Side-chain swaps in a minibinder against an alkaline-shock protein

The starting design is a 65-residue minibinder: NNYIRFNIPFPLKRKGMSIYKPIEIEVNEDSKEAEKLIELAEEIKQSDDSEKIFKKYIKLFKKSQ

Its target is an alkaline-shock protein from Alicyclobacillaceae, or possibly one domain of it: MATTITSEFGKITIADDVIATAAGMAALDCYGLAGMAPRRAMRDGISTLLNRENPGRGVDVRSTGEGLTVDLSIVVSYGTRIPEVAANLREKVSYTLREIFGIETERINISVQGVKVLGDR

Structure prediction before any mutation:
């Protein structure tokens, strides 16, 4: 699947995998995010974080007509307020996709798969 | 219509890591902005700062039309 931008000048085609990778990398810069999680259920959180691998694997991108839906699977840091993390994450991802690719997002869904407890616990 | 297709290896960068992902673009050779768009597309392939150049491409590409 891909997002296509068309004009009288031609076409730009951006695969879902490219969008997912950009979204995952943007998400990792947000406060309160311990990392991206695989799109399957997390059990221990810390051992399966995608910080060193392509973070796009924790992101699912769906194009619906002219709208783009982005599903983010995340692990939050212990002691953070999840609603604030989610709001900041939506804003950061939306801004990043607009700035890099000129793409507007219709919906950003966030799934909190776990909480990372600092290594001293 | 006559189109030129480019497969641009686009760098997505984070803290000492770059992940390259292909973006496919097609330029309608018969359009009046074709020469500039082709020039920008070639510059993206050669530049270390291809994100900024791609922004210019998209701005021109979306110019109204």
């Amino acid at each position: 699947m891909a997002t296509t931008i068309t004009s009288e000048f031609g076409k730009i085609t951006i695969a879902d995998d490219v969008i997912a990778t950009a979204a995952g990398m943007a998400a990792l810069d947000c406060y309160g995010l311990a990392g991206m999680a695989p799109r399957r259920a997390m059990r221990d959180g810390i051992s399966t974080l995608l910080n060193r691998e392509n973070p796009g694997r924790g992101v699912d991108v769906r194009s619906t007509g002219e709208g783009l839906t982005v599903d983010l699977s995340i692990v939050v840091s212990y002691g953070t307020r999840i609603p604030e993390v989610a709001a900041n994450l939506r804003e950061k991802v939306s801004y990043t996709l607009r700035e890099i690719f000129g793409i507007e997002t219709e919906r950003i869904n966030i799934s909190v798969q776990g909480v990372k407890v600092l290594g001293d616990r | 219509n006559n189109y030129i297709r480019f497969n641009i290896p686009f760098p997505l960068k984070r803290k000492g890591m770059s992940i390259y992902k292909p973006i496919e673009i097609e330029v309608n050779e018969d359009s009046k902005e074709a020469e500039k768009l082709i020039e920008l597309a070639e510059e993206i392939k050669q530049s270390d700062d291809s994100e900024k150049i791609f922004k210019k491409y998209i701005k021109l590409f979306k110019k109204s039309q």

Every structure and binding outcome here is a computational prediction, and none comes from an assay.

The binder's second strand pairs with a target strand, with backbone hydrogen bonds from binder E24, E26 and N28 to target T13, K11 and F9. On the first strand, binder L12 and R14 lie along the target helix carrying T21, M25 and D29. The binder's second helix covers target I12, I100 and F101. Each mutant is made from, and compared with, the best design so far, called the parent sequence.

1. F54L, in the second helix, raises predicted affinity. The phenylalanine rests against target F101, while the leucine meets both I100 and F101. Binder I23 also trades target F101 for target I14. A smaller hydrophobic side chain may settle more easily into this patch. The swap is carried forward.

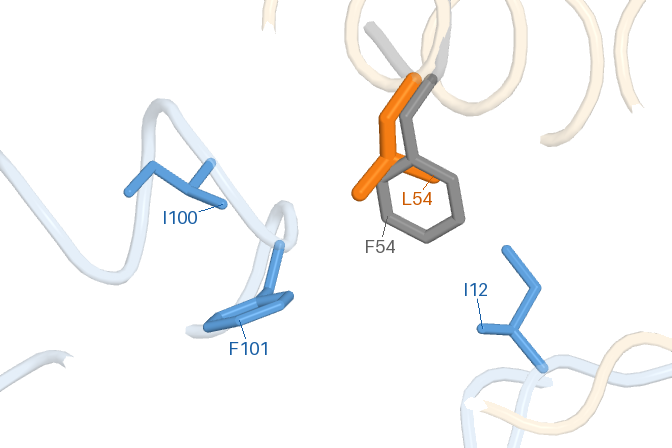
Binder swap F54L, with the old side chain in gray, the new one in orange, and target I12, I100 and F101 in blue. Only one of the repeated predictions is pictured each time, with dashes for its possible hydrogen bonds; the text counts only contacts that most of the models share.

2. With F61L and S64G, at the end of the second helix, computed binding goes up. L61 keeps most of the ring's partners, including target I5, F9 and I12. Where S64 has no steady contact, G64 forms a backbone hydrogen bond with target E8, and binder Q65 gains one to target T6. Less bulk and a more flexible backbone may let the tail lie closer, though neither swap is tested alone. Both enter the parent sequence.

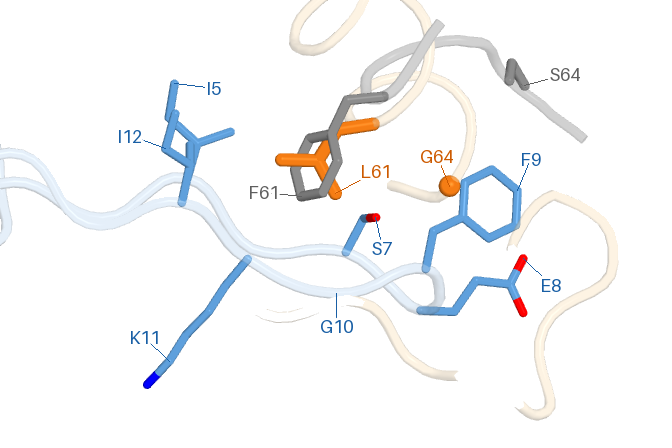
F61L and S64G beside target I5 and the stretch from S7 to I12.

3. I23V, E26R, E33Y and L54W together lower predicted affinity. W54 contacts target I12 instead of I100 and F101. On the second strand, R26 keeps its backbone bond to target K11 but loses the packing, perhaps because both are positive. V23 remains peripheral, and loop residue Y33 still meets target F9. Positions 54 and 26 are plausible causes, but cannot be separated.

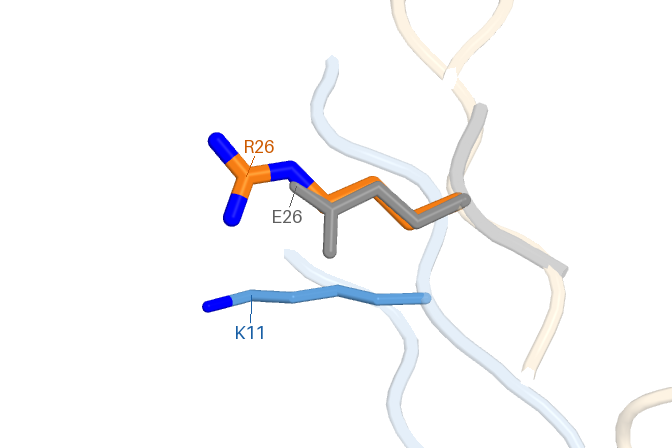
E26R shown with target K11.

4. The mutant combines R14I, K15G, I19M and E24L, across the two strands and the loop between them. Predicted affinity rises. Binder position 14 gives up a salt bridge with target D29 for nonpolar contact with A22, M25, A26 and I100. M19 reaches beyond target T21 to M25 and P55, L24 adds packing against target T13, and G15 only grazes target D29. Binder L12 also gains target I100 and F101. Wider hydrophobic burial probably outweighs the lost charge pair, and all four swaps are kept.

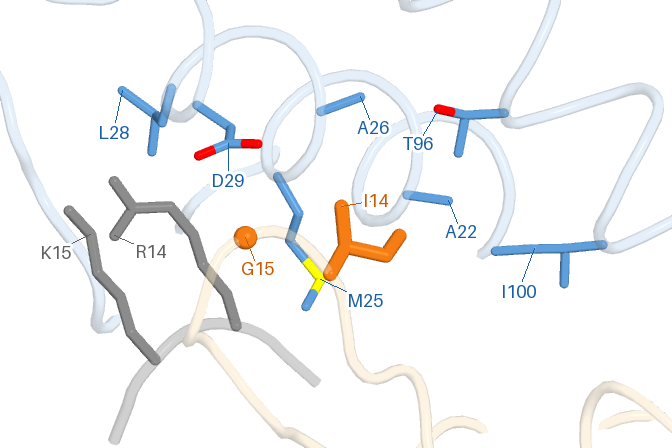
R14I and K15G near target A22, M25, A26, D29 and I100.

5. K63R leaves computed binding about level. Lysine and arginine alike only brush target F9 from this spot late in the second helix, so exchanging one positive side chain for another changes little. The parent sequence stays.

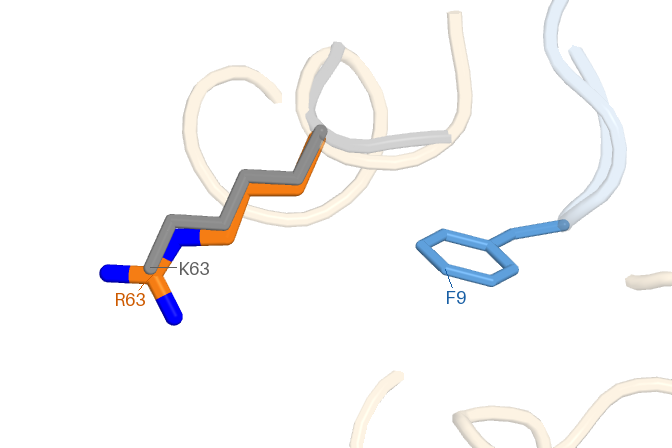
K63R next to target F9.

6. M19R and I23F, both on the second strand, send predicted affinity sharply down. F23 makes fuller contact than the isoleucine, against target I12, I14, V18 and F101. However, R19 loses the methionine's hold on target T21, M25 and P55, and binder F10 and L12 shed contacts too. A charge may suit that patch poorly, or the new ring may displace the first strand.

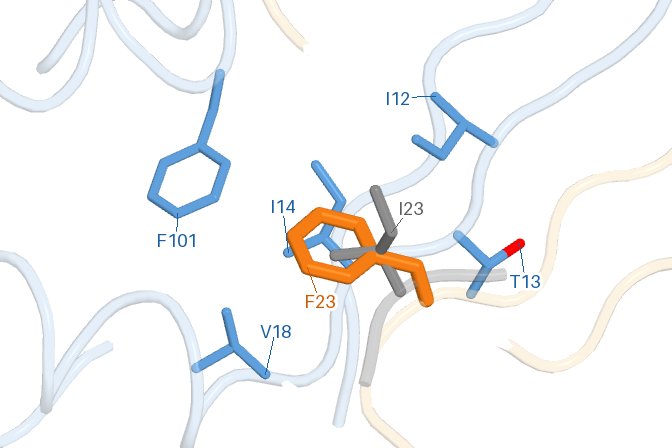
I23F among target I12, T13, I14, V18 and F101.

7. Pairing P11L with K63R makes no appreciable difference to predicted affinity. Neither proline nor leucine at this first-strand position engages the target steadily, and R63 again just skims target F9. Binder F10 picks up target F101 without evident benefit. Neither swap is retained.

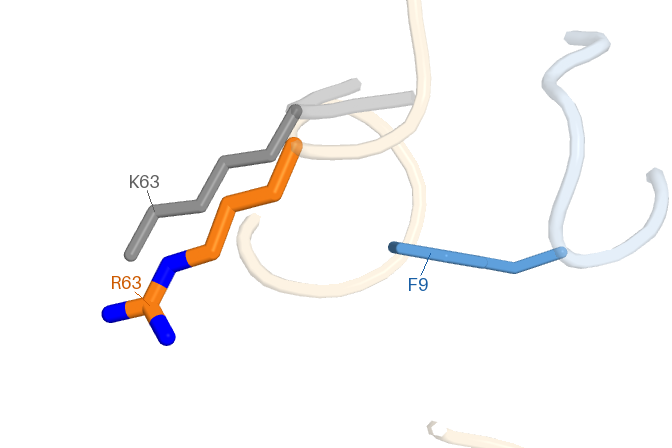
K63R and the neighbouring target residue F9.

8. For F10W, M19L, E33S and K62L, computed binding goes down steeply. W10 loses the phenylalanine's contact with target I100, and L19 has no steady partner. L62 cannot make the lysine's hydrogen bond to the backbone of target G102, while S33 still meets target F9. Binder L12 also leaves target I100 and F101. The cost may be spread over several swaps, but hydrophobicity alone does not secure contact at position 19.

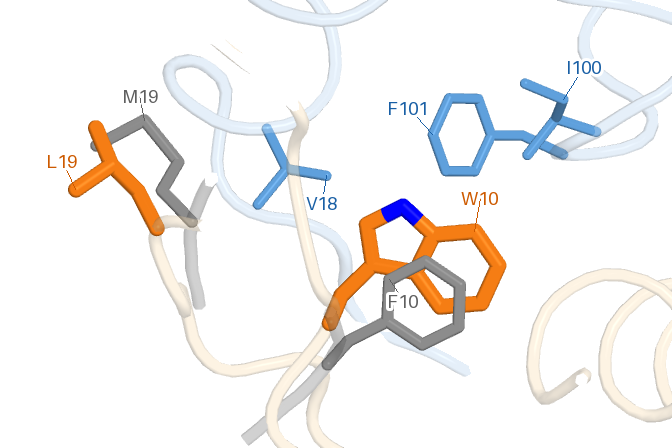
M19L and F10W with target V18, I100 and F101, the old binder overlaid on the new pose.

9. L12Y with E26L brings a large fall in predicted affinity. Y12 hydrogen bonds to the backbone of target V18 but lacks the leucine's contacts with I100 and F101. Binder I14 shifts from target A22 and M25 to E53 and P55. Since L26 preserves the glutamate's contacts with target K11, the likelier cause is a bulky tyrosine pushing the first strand out of place.

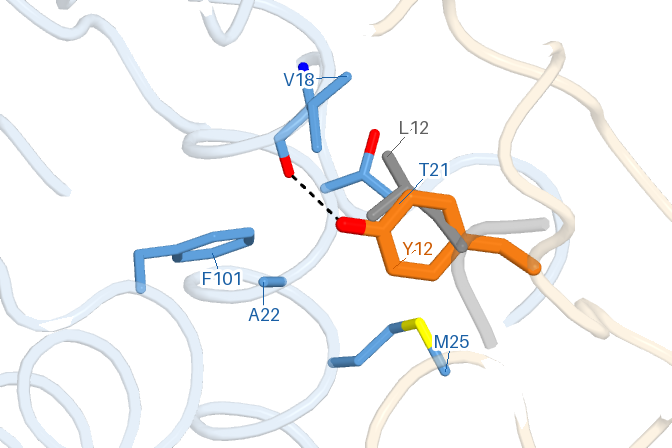
L12Y with target V18, T21, A22, M25 and F101, the old binder overlaid on the new pose.

10. The swaps are K21H on the second strand and Y57G in the second helix, and computed binding drops a long way. The binder cannot be placed reliably, so its new contacts are unknown. In the parent sequence, K21 forms a salt bridge with target D17 and lies across V18 and T21, while Y57 has little target contact. A mostly neutral histidine would be expected to weaken that bridge, and glycine may destabilize the helix.

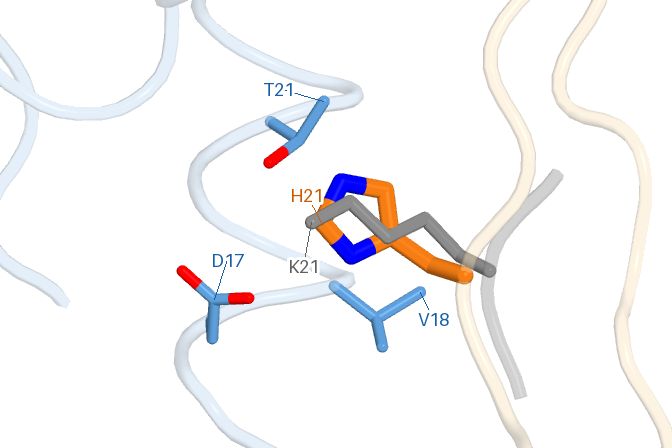
K21H shown with target D17, V18 and T21.

11. Predicted affinity falls heavily with K21R, E26D, Y57R and L60D. Again the modelled complex is too uncertain for contacts to explain the result. Arginine keeps the charge that binder K21 offers target D17, so charge loss there is not the reason. Binder Y57 and L60 hardly reach the target, and making them charged may disturb the binder's own fold.

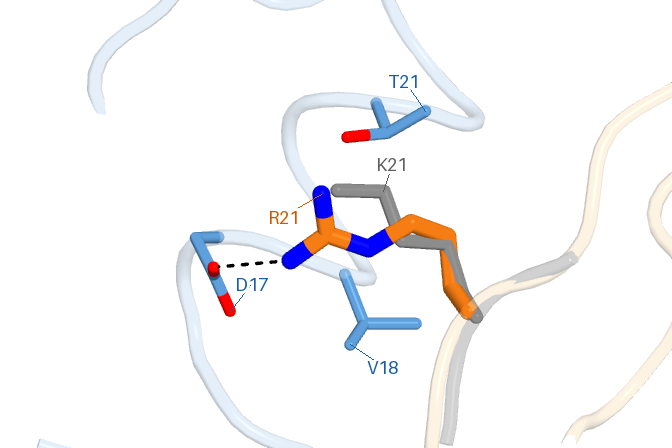
K21R shown with target D17, V18 and T21.

12. K62R, in the second helix, leaves predicted affinity essentially unchanged. Like lysine, arginine lies against target I5 and hydrogen bonds to the backbone of G102. Either long hydrogen-bond donor seems to serve, and the parent sequence keeps its lysine.

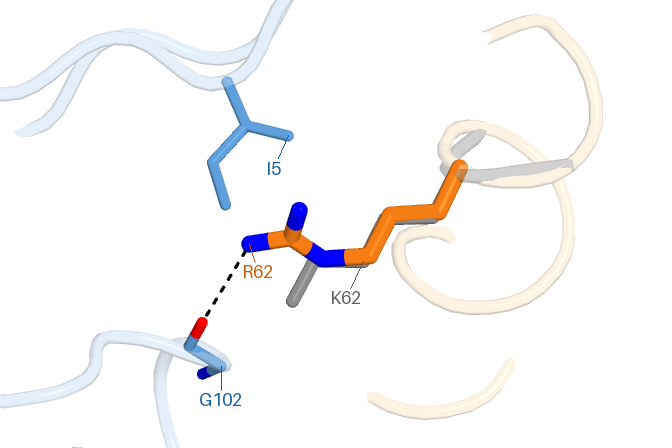
K62R beside target I5 and G102.

13. Computed binding goes down with I14Q, S18P, L24E and K62R. Q14 makes hydrogen bonds to target M25 and D29 but gives up A22, A26 and I100. E24 keeps its backbone bond to target T13 without the leucine's packing. P18 has no steady contact and may distort the second strand. As K62R is neutral alone, the other swaps probably carry the cost, consistent with a preference for nonpolar side chains at binder positions 14 and 24.

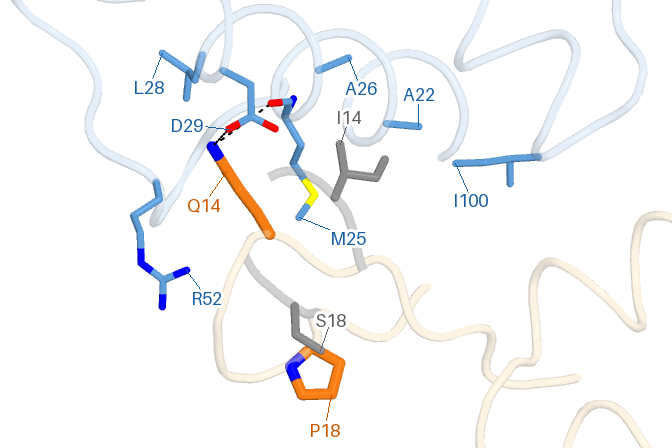
I14Q and S18P with target A22, M25, A26, D29, R52 and I100.

14. The mutant carrying M17F, M19Y, K21Y and Q65H has far lower predicted affinity. F17 loses the methionine's contacts with target M25, L28, R52 and P55, and Y19 only grazes target E53. Y21 still covers target V18 and T21 but cannot form the salt bridge to D17. At the tail, H65 drops the bond to target T6. Rigid rings on the second strand may follow this surface less well than flexible chains do.

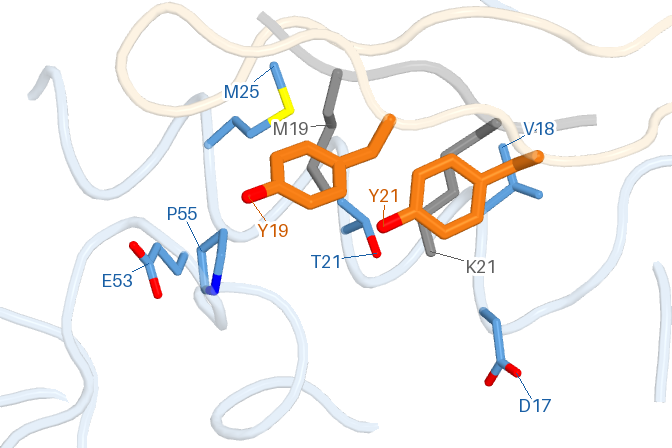
K21Y and M19Y with target D17, V18, T21, M25, E53 and P55.

15. After I58L, computed binding holds about steady. Both isomers reach from the second helix to target I12 and F101, which suggests that the site tolerates either branching pattern. The swap is not carried forward.

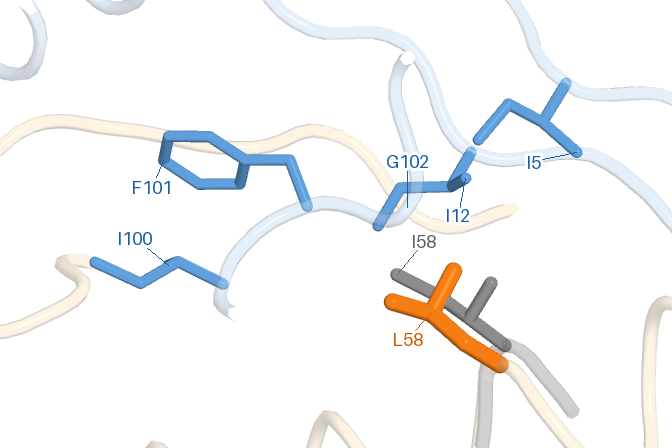
I58L among target I5, I12, I100, F101 and G102.

16. M17R, P22F, K55Y and K63F come together, and predicted affinity falls. Of the methionine's partners, R17 retains only target L28, possibly because target R52 repels it. Y55 forfeits the salt bridge with target E99, and neither phenylalanine finds a firm contact. Binder G64 and Q65 also lose their hydrogen bonds to the target. Any of these losses could contribute.

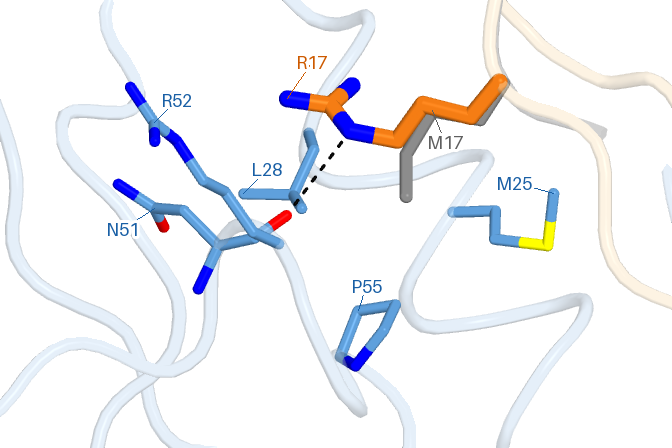
M17R near target M25, L28, N51, R52 and P55.

The best design overall is mutant 4, which carries F54L, F61L, S64G, R14I, K15G, I19M and E24L. Its predicted affinity is far above that of the starting design, and its interface is modelled with confidence.

Final sequence: NNYIRFNIPFPLKIGGMSMYKPILIEVNEDSKEAEKLIELAEEIKQSDDSEKILKKYIKLLKKGQ

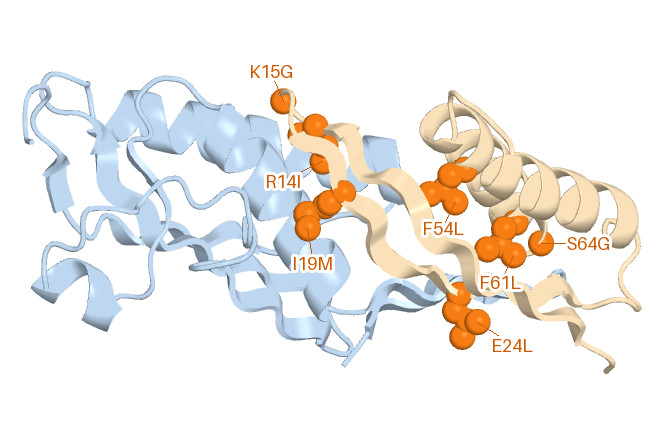
The whole final complex, with the target in pale blue, the binder in pale orange and side chains that differ from the start as orange spheres.

Against this target, the predictions favor a paired strand flanked by medium-sized hydrophobic side chains. Binder positions 24, 26 and 28 supply the backbone bonds to target T13, K11 and F9, and leucine at 24 adds packing. Binder L12 and I14 span the nonpolar surface from target A22 and M25 to I100, while flexible methionines at 17 and 19 reach target M25 and P55.

On the binder's second helix, the predictions favor aliphatic residues at 54, 58 and 61, covering target I5, I12, I100 and F101. Leucine at 54 is the only gain traced to a single swap, and leucine or isoleucine serves at 58. The favored design also keeps polar links around this core: binder K21 to target D17, binder K55 to target E99, a long donor at 62 to target G102, and the binder's G64 and Q65 to the target backbone.

The predictions disfavor larger aromatics at binder positions 10, 12, 23 and 54, polar residues at 14, replacement of M17, M19 or K21, and glycine or charges in place of the hydrophobic helix residues at 57 and 60. These cautions all come from combined swaps, so each is less certain individually than the broader preference for well-fitted aliphatic contact with the polar links left intact.